A phenylalanine on a strand near the target's C-terminus offers a flat, greasy ring to the nanobody studied here. The target is an ATP synthase F1 complex delta/epsilon subunit N-terminal domain-containing protein from unclassified Candidatus Saccharibacteria.

Target sequence: MRVKIYAPFSIYFDGPADSVSATNDTGPFDILPRHKNFISLLKPGKVTVRRAGQKDFSMHVNQAVMHVKSDRVTVFLDV

Starting nanobody: QVQLQESGGGLVQAGGSLRLSCAASGNISGIELMGWYRQAPGKEREFVAAIFDDGSTVYADSVKGRFTISRDNAKNTVYLQMNSLKPEDTAVYYCASNLRVYWGQGTQVTVSS

Every structure and every effect on binding is a computer's judgment of a modelled interface, not a measurement. Numbering runs sequentially along each chain, without an antibody scheme. Each candidate is compared with the template, the best design so far. Replaced residues always belong to the binder, and the residues they touch belong to the target.

What does Phe52→Val do in CDR2, where the ring rests against the target's Ile39, Val65, His67 and Phe76?

Prediction: The candidate outperforms the starting design by a wide margin in silico and becomes the template. Val52 touches only His67, but the binder's Leu99 gains Tyr6, Ala7 and Pro8. Removing the bulky ring probably lets CDR3 settle closer.

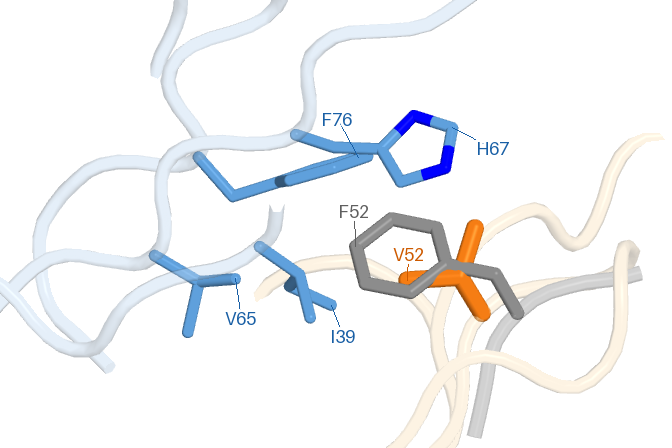
Phe52→Val beside target Ile39, Val65, His67 and Phe76, with the old side chain gray, the new one orange and the target blue. The close-ups each come from a single predicted structure, whose polar contacts are dashed; a bond that most other predictions lack is treated as absent in the text.

How do Leu33→Gln, Ser56→Ala and Leu99→Asn fare together? Leu33 in CDR1 touches Phe76, Ser56 in CDR2 touches Ile39, and Leu99 in CDR3 covers Tyr6, Ala7, Pro8 and Phe76.

Prediction: They are expected to diminish binding sharply. Gln33 and Ala56 keep their partners, while Asn99 hydrogen-bonds to the Leu77 backbone but leaves Tyr6 and Ala7. Polar amides may suit this greasy surface poorly.

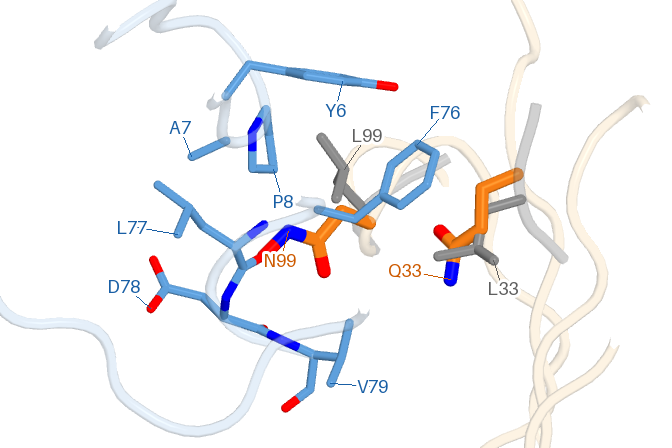
Leu99→Asn and Leu33→Gln near target Tyr6, Ala7, Pro8, Phe76 and Leu77.

What follows from Glu32→Trp, Ser56→His and Val58→Asn? Glu32 in CDR1 hydrogen-bonds to Tyr6 and touches Phe76, Ser56 meets Ile39, and Val58 in CDR2 lies against Ile39, Ser40 and Val65.

Prediction: This candidate underperforms badly in silico. No reliable bound arrangement emerges, so contacts cannot explain the loss.

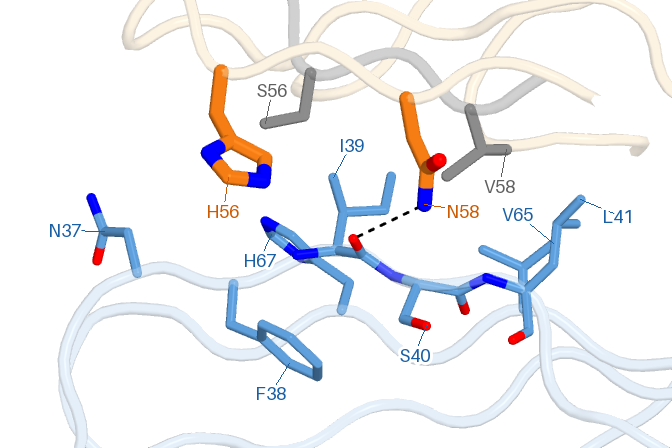
Val58→Asn and Ser56→His near target Ile39, Ser40, Val65 and His67.

Where do Asp54→His and Leu99→Trp lead? Asp54 in CDR2 hydrogen-bonds to His67 and forms a salt bridge with Lys69, while Leu99 spans Tyr6, Ala7, Pro8 and Phe76.

Prediction: Computed binding falls steeply. His54 keeps the hydrogen bond but loses the salt bridge, and Trp99 adds Val79 and a hydrogen bond to the Leu77 backbone. The missing charge or the extra bulk could be responsible.

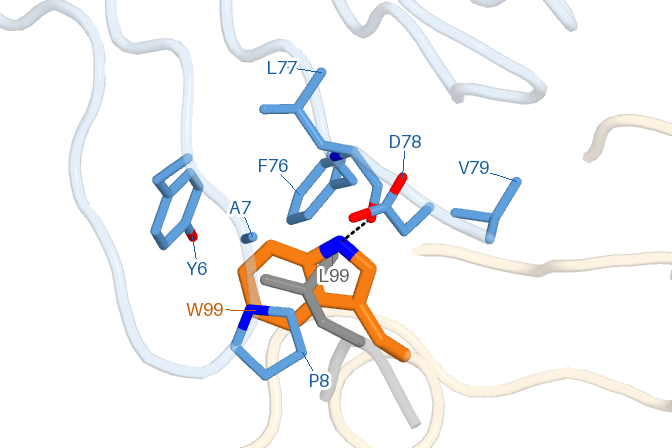
Leu99→Trp among target Tyr6, Ala7, Pro8, Phe76, Leu77 and Val79.

How does Glu32→Asp compare, shortening the acid that hydrogen-bonds to Tyr6 and leans on Phe76?

Prediction: It underperforms the template in silico. Asp32 still touches Phe76, but the hydrogen bond is gone, probably because the carboxylate no longer reaches the tyrosine hydroxyl.

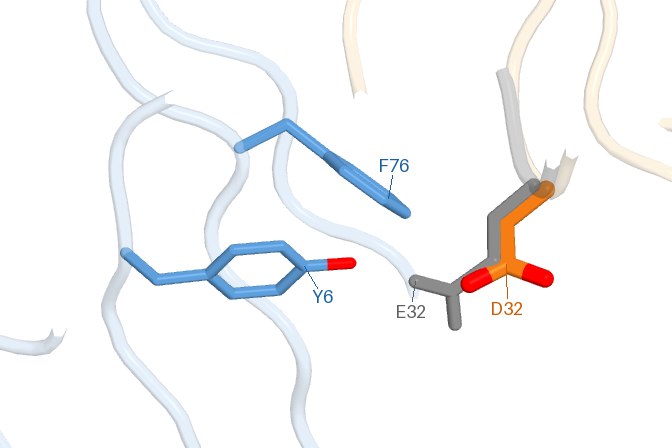
Glu32→Asp beside target Tyr6 and Phe76.

What comes of Leu33→Ile, Val52→Phe and Val101→Ile? The template's residues touch, respectively, Phe76, His67, and, from CDR3, Pro8 and Phe9.

Prediction: The combination is predicted to diminish binding greatly. Ile33 stays on Phe76, and Ile101 only grazes Phe9. Phe52 regains its original partners while the binder's Leu99 loses Tyr6, Ala7 and Pro8, supporting the idea that the ring holds CDR3 away.

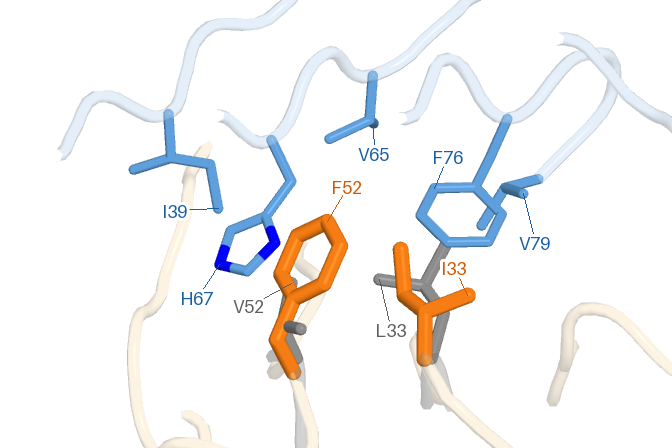
Val52→Phe and Leu33→Ile near target Ile39, Val65, His67 and Phe76.

What is the effect of Thr57→Ala with Leu99→Met? Thr57 in CDR2 only brushes Ile39, whereas Leu99 sits against Tyr6, Ala7, Pro8 and Phe76.

Prediction: The pair is predicted to boost binding, and both replacements enter the template. Ala57 remains peripheral, and Met99 adds Leu77 to leucine's partners. A flexible, unbranched chain may follow this surface better, although either replacement could supply the gain.

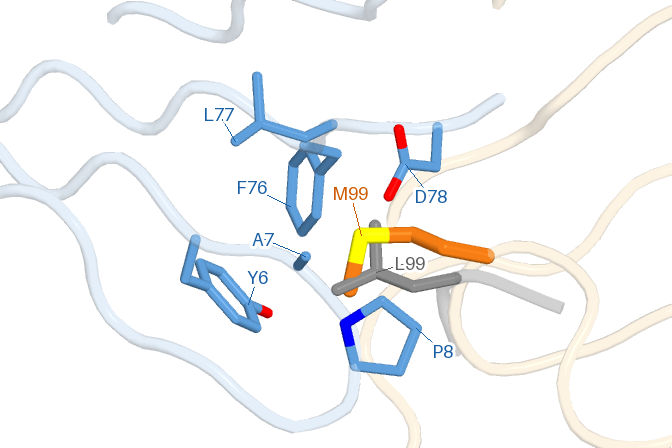
Leu99→Met among target Tyr6, Ala7, Pro8, Phe76 and Leu77.

How does CDR2 respond to Val52→Trp, Asp54→Ser and Val58→Ile? Val52 touches His67, Asp54 bonds to His67 and Lys69, and Val58 meets Ile39, Ser40 and Val65.

Prediction: The candidate underperforms severely in silico, with no trustworthy placement on the target. Crowding at 52 and the missing acid are plausible causes, but there are no contacts to check.

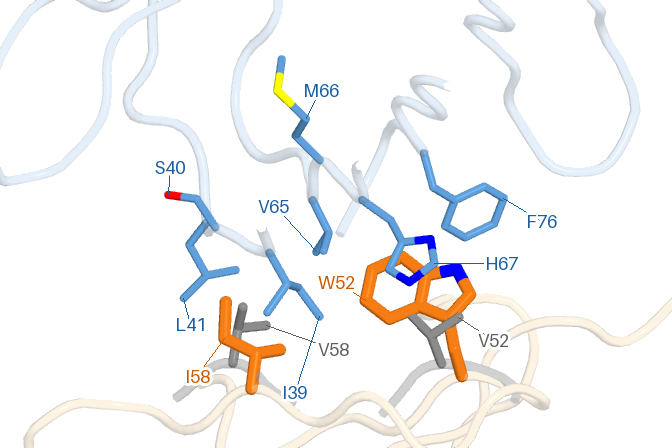
Val58→Ile and Val52→Trp near target Ile39, Ser40, Val65, His67 and Phe76.

What about Val58→Ile, Asn98→Asp and Met99→Leu? Val58 lies on Ile39, Ser40 and Val65, Asn98 in CDR3 skims Pro8, and Met99 covers Tyr6, Ala7, Pro8, Phe76 and Leu77.

Prediction: A large drop in binding is computed. Ile58 adds Leu41, Asp98 has no lasting partner, and Leu99 gives up Leu77. A charge near the nonpolar proline may be costly, though the effects cannot be separated.

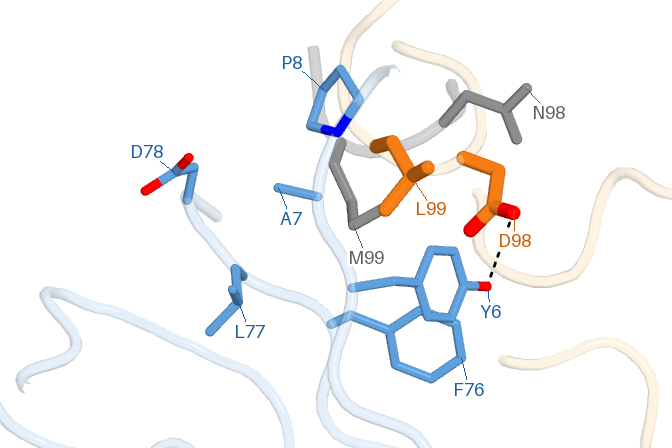
Met99→Leu and Asn98→Asp near target Tyr6, Ala7, Pro8, Phe76 and Leu77.

What does Ala57→Leu do at a position that hardly reaches Ile39?

Prediction: It is expected to diminish binding greatly. Leu57 makes no firmer contact, and the binder's Val58 picks up Leu41. The contacts do not explain the loss, but bulk here may disturb the shape of CDR2.

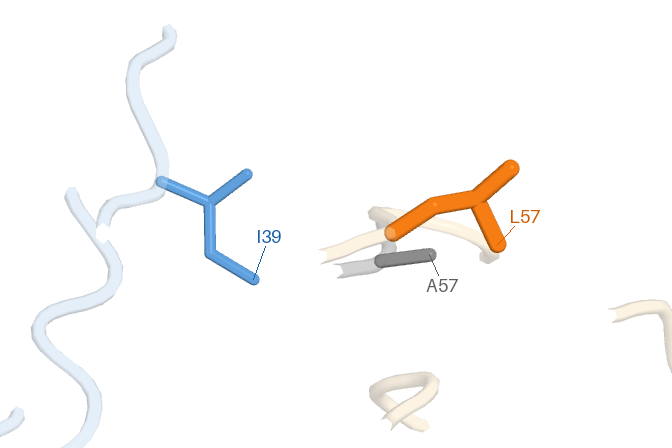
Ala57→Leu beside target Ile39.

How does Leu33→Gln fare alone, replacing the leucine that rests on Phe76?

Prediction: By itself it underperforms heavily in silico. Gln33 still touches Phe76, but the binder's Glu32 loses that ring, and its Val52 gains Ile39 and Phe76. An amide is probably a poor substitute for hydrocarbon against an aromatic face.

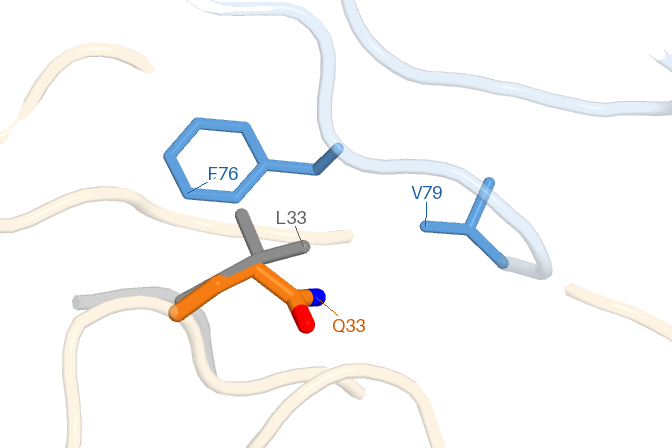
Leu33→Gln near target Phe76 and Val79.

What happens with Leu33→Ala and Ala57→Gly, trimming a side chain on Phe76 and another at the fringe of Ile39?

Prediction: Modelled binding diminishes markedly. Both positions keep their neighbours, yet the binder's Met99 loses Ala7, Pro8 and Leu77. A smaller residue at 33 or a looser CDR2 may shift how the nanobody sits.

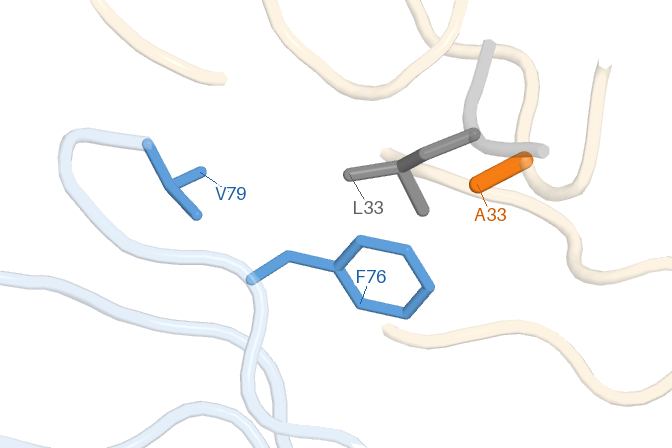
Leu33→Ala near target Phe76 and Val79.

How do Glu32→Met, Leu33→Ile and Ser56→Ile compare? Glu32 hydrogen-bonds to Tyr6, it and Leu33 both touch Phe76, and Ser56 touches Ile39.

Prediction: In silico, the trio falls far short of the template. Ile33 adds Val65 and Ile56 adds His67, while Met32 lies against Tyr6 and Phe76 without the hydrogen bond. Extra greasy contact apparently cannot offset the lost bond or altered fit.

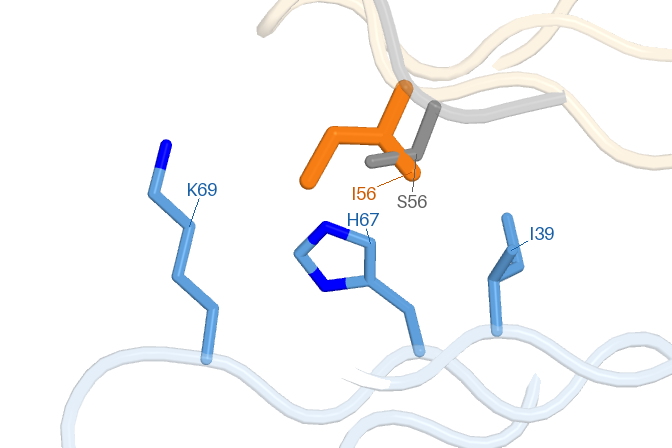
Ser56→Ile near target Ile39, His67 and Lys69.

What results from Asp54→Val and Val58→Ser, where the acid engages His67 and Lys69 and the valine meets Ile39, Ser40 and Val65?

Prediction: These replacements are predicted to diminish binding substantially. Val54 finds no stable partner. Ser58 keeps Ile39 and hydrogen-bonds to the Leu41 backbone, which likely does not repay the lost salt bridge and nonpolar cover.

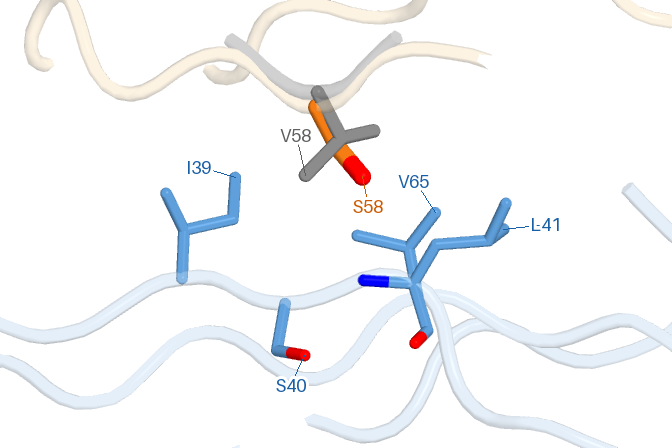
Val58→Ser near target Ile39, Ser40, Leu41 and Val65.

Where do Asp53→Asn, Tyr59→Gly and Val101→Ala leave the design? In CDR2, Asp53 has no consistent partner and Tyr59 grazes Leu41, while Val101 in CDR3 touches Pro8 and Phe9.

Prediction: The candidate outperforms the template in silico, and all three replacements carry forward. Asn53 and Gly59 make no lasting contact, and Ala101 keeps Pro8 and Phe9. The binder's Asn98 now rests on Pro8, though its Met99 leaves Leu77. A smaller residue at 101 may let CDR3 nestle closer, but the credit cannot be assigned.

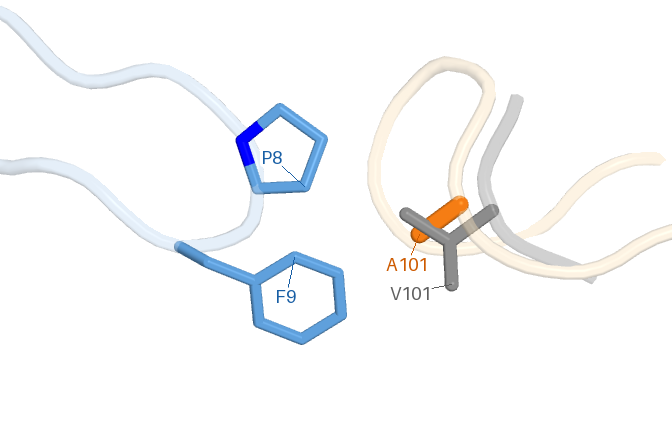
Val101→Ala beside target Pro8 and Phe9.

What do Val52→Lys, Asp54→Arg and Ala57→Leu bring? Val52 touches His67, Asp54 pairs with His67 and Lys69, and Ala57 skims Ile39.

Prediction: The candidate underperforms drastically in silico and yields no dependable complex. The target's Lys69 may repel the new positive charges, and Leu57 was already unfavorable alone.

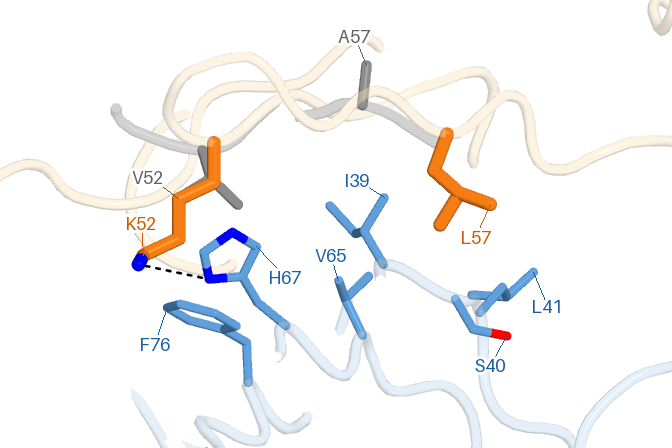
Val52→Lys and Ala57→Leu near target Ile39, Val65, His67 and Phe76.

What is the effect of Ser56→Gly, removing the small side chain that lies against Ile39?

Prediction: Binding is expected to diminish. Gly56 scarcely reaches Ile39, and the binder's Asn98 loses its hold on Pro8. Serine probably supplies useful contact and keeps the loop less floppy.

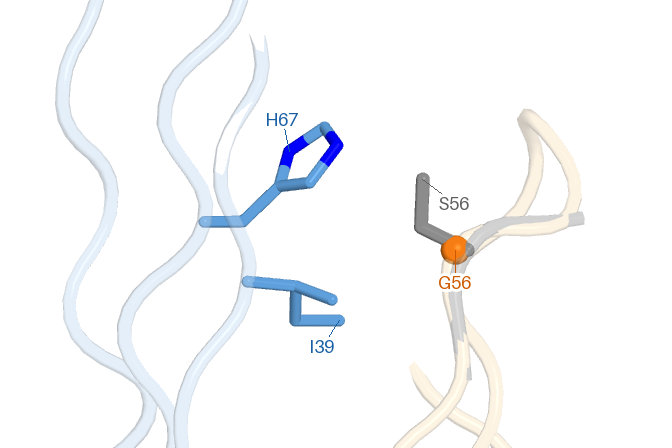
Ser56→Gly near target Ile39 and His67.

How do Leu33→Glu and Val58→Met fare, with the leucine on Phe76 and the valine on Ile39, Ser40 and Val65?

Prediction: Together they underperform by a wide margin in silico. Glu33 stays on Phe76, Met58 adds Leu41, and the binder's Asn98 slips off Pro8. Burying a charge against the ring is a likely cost, consistent with the result for glutamine.

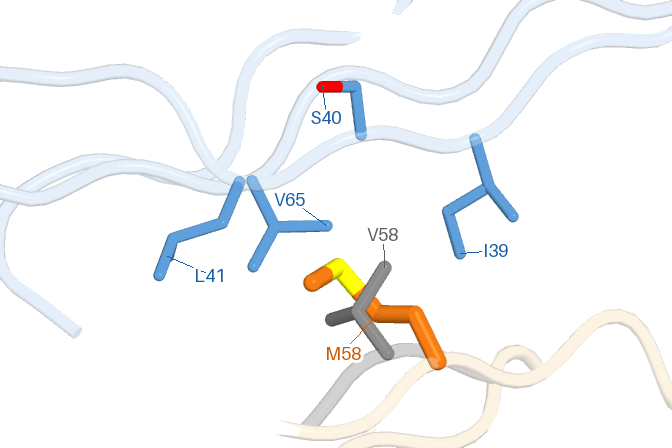
Val58→Met near target Ile39, Ser40, Leu41 and Val65.

The best design overall carries Phe52→Val, Asp53→Asn, Thr57→Ala, Tyr59→Gly, Leu99→Met and Val101→Ala. It far outperforms the start in silico, and its interface is modelled with confidence.

Final nanobody: QVQLQESGGGLVQAGGSLRLSCAASGNISGIELMGWYRQAPGKEREFVAAIVNDGSAVGADSVKGRFTISRDNAKNTVYLQMNSLKPEDTAVYYCASNMRAYWGQGTQVTVSS

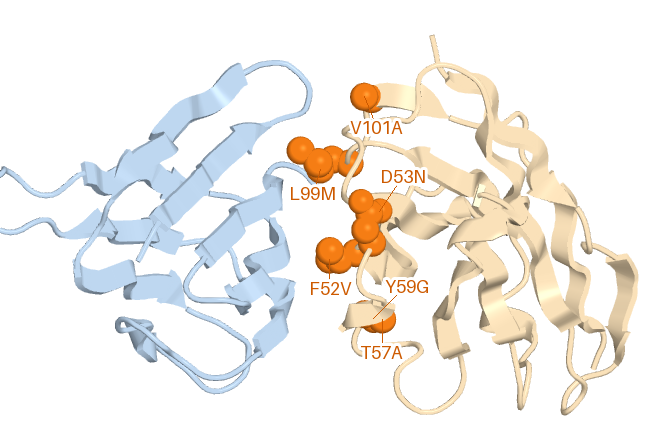
The whole final complex, with the target pale blue, the binder pale orange and side chains that differ from the start as orange spheres.

The predictions favor well-fitted nonpolar side chains around the target's Phe76. On the binder, that means leucine at 33 against the ring, compact valine at 52 beside His67, and methionine at 99 across Tyr6, Ala7, Pro8 and Phe76. Small residues suit 56 and 57, serine and alanine respectively, with valine at 58 on Ile39 and Val65 and alanine at 101 on Pro8 and Phe9. The binder's framework Tyr37 and Phe47, never varied, cover the target's Val79.

The favored polar anchors are the binder's Glu32, long enough to hydrogen-bond to Tyr6, and its Asp54, paired with His67 and Lys69. Support is firmest at 32, 33, 52, 56 and 57, where replacements were tried alone. The predictions argue against aromatic bulk at 52, a large residue at 57, polar groups at 33, glycine at 56 and, less certainly, losing the acid at 54. On this target, additional contacts do not by themselves improve predicted binding.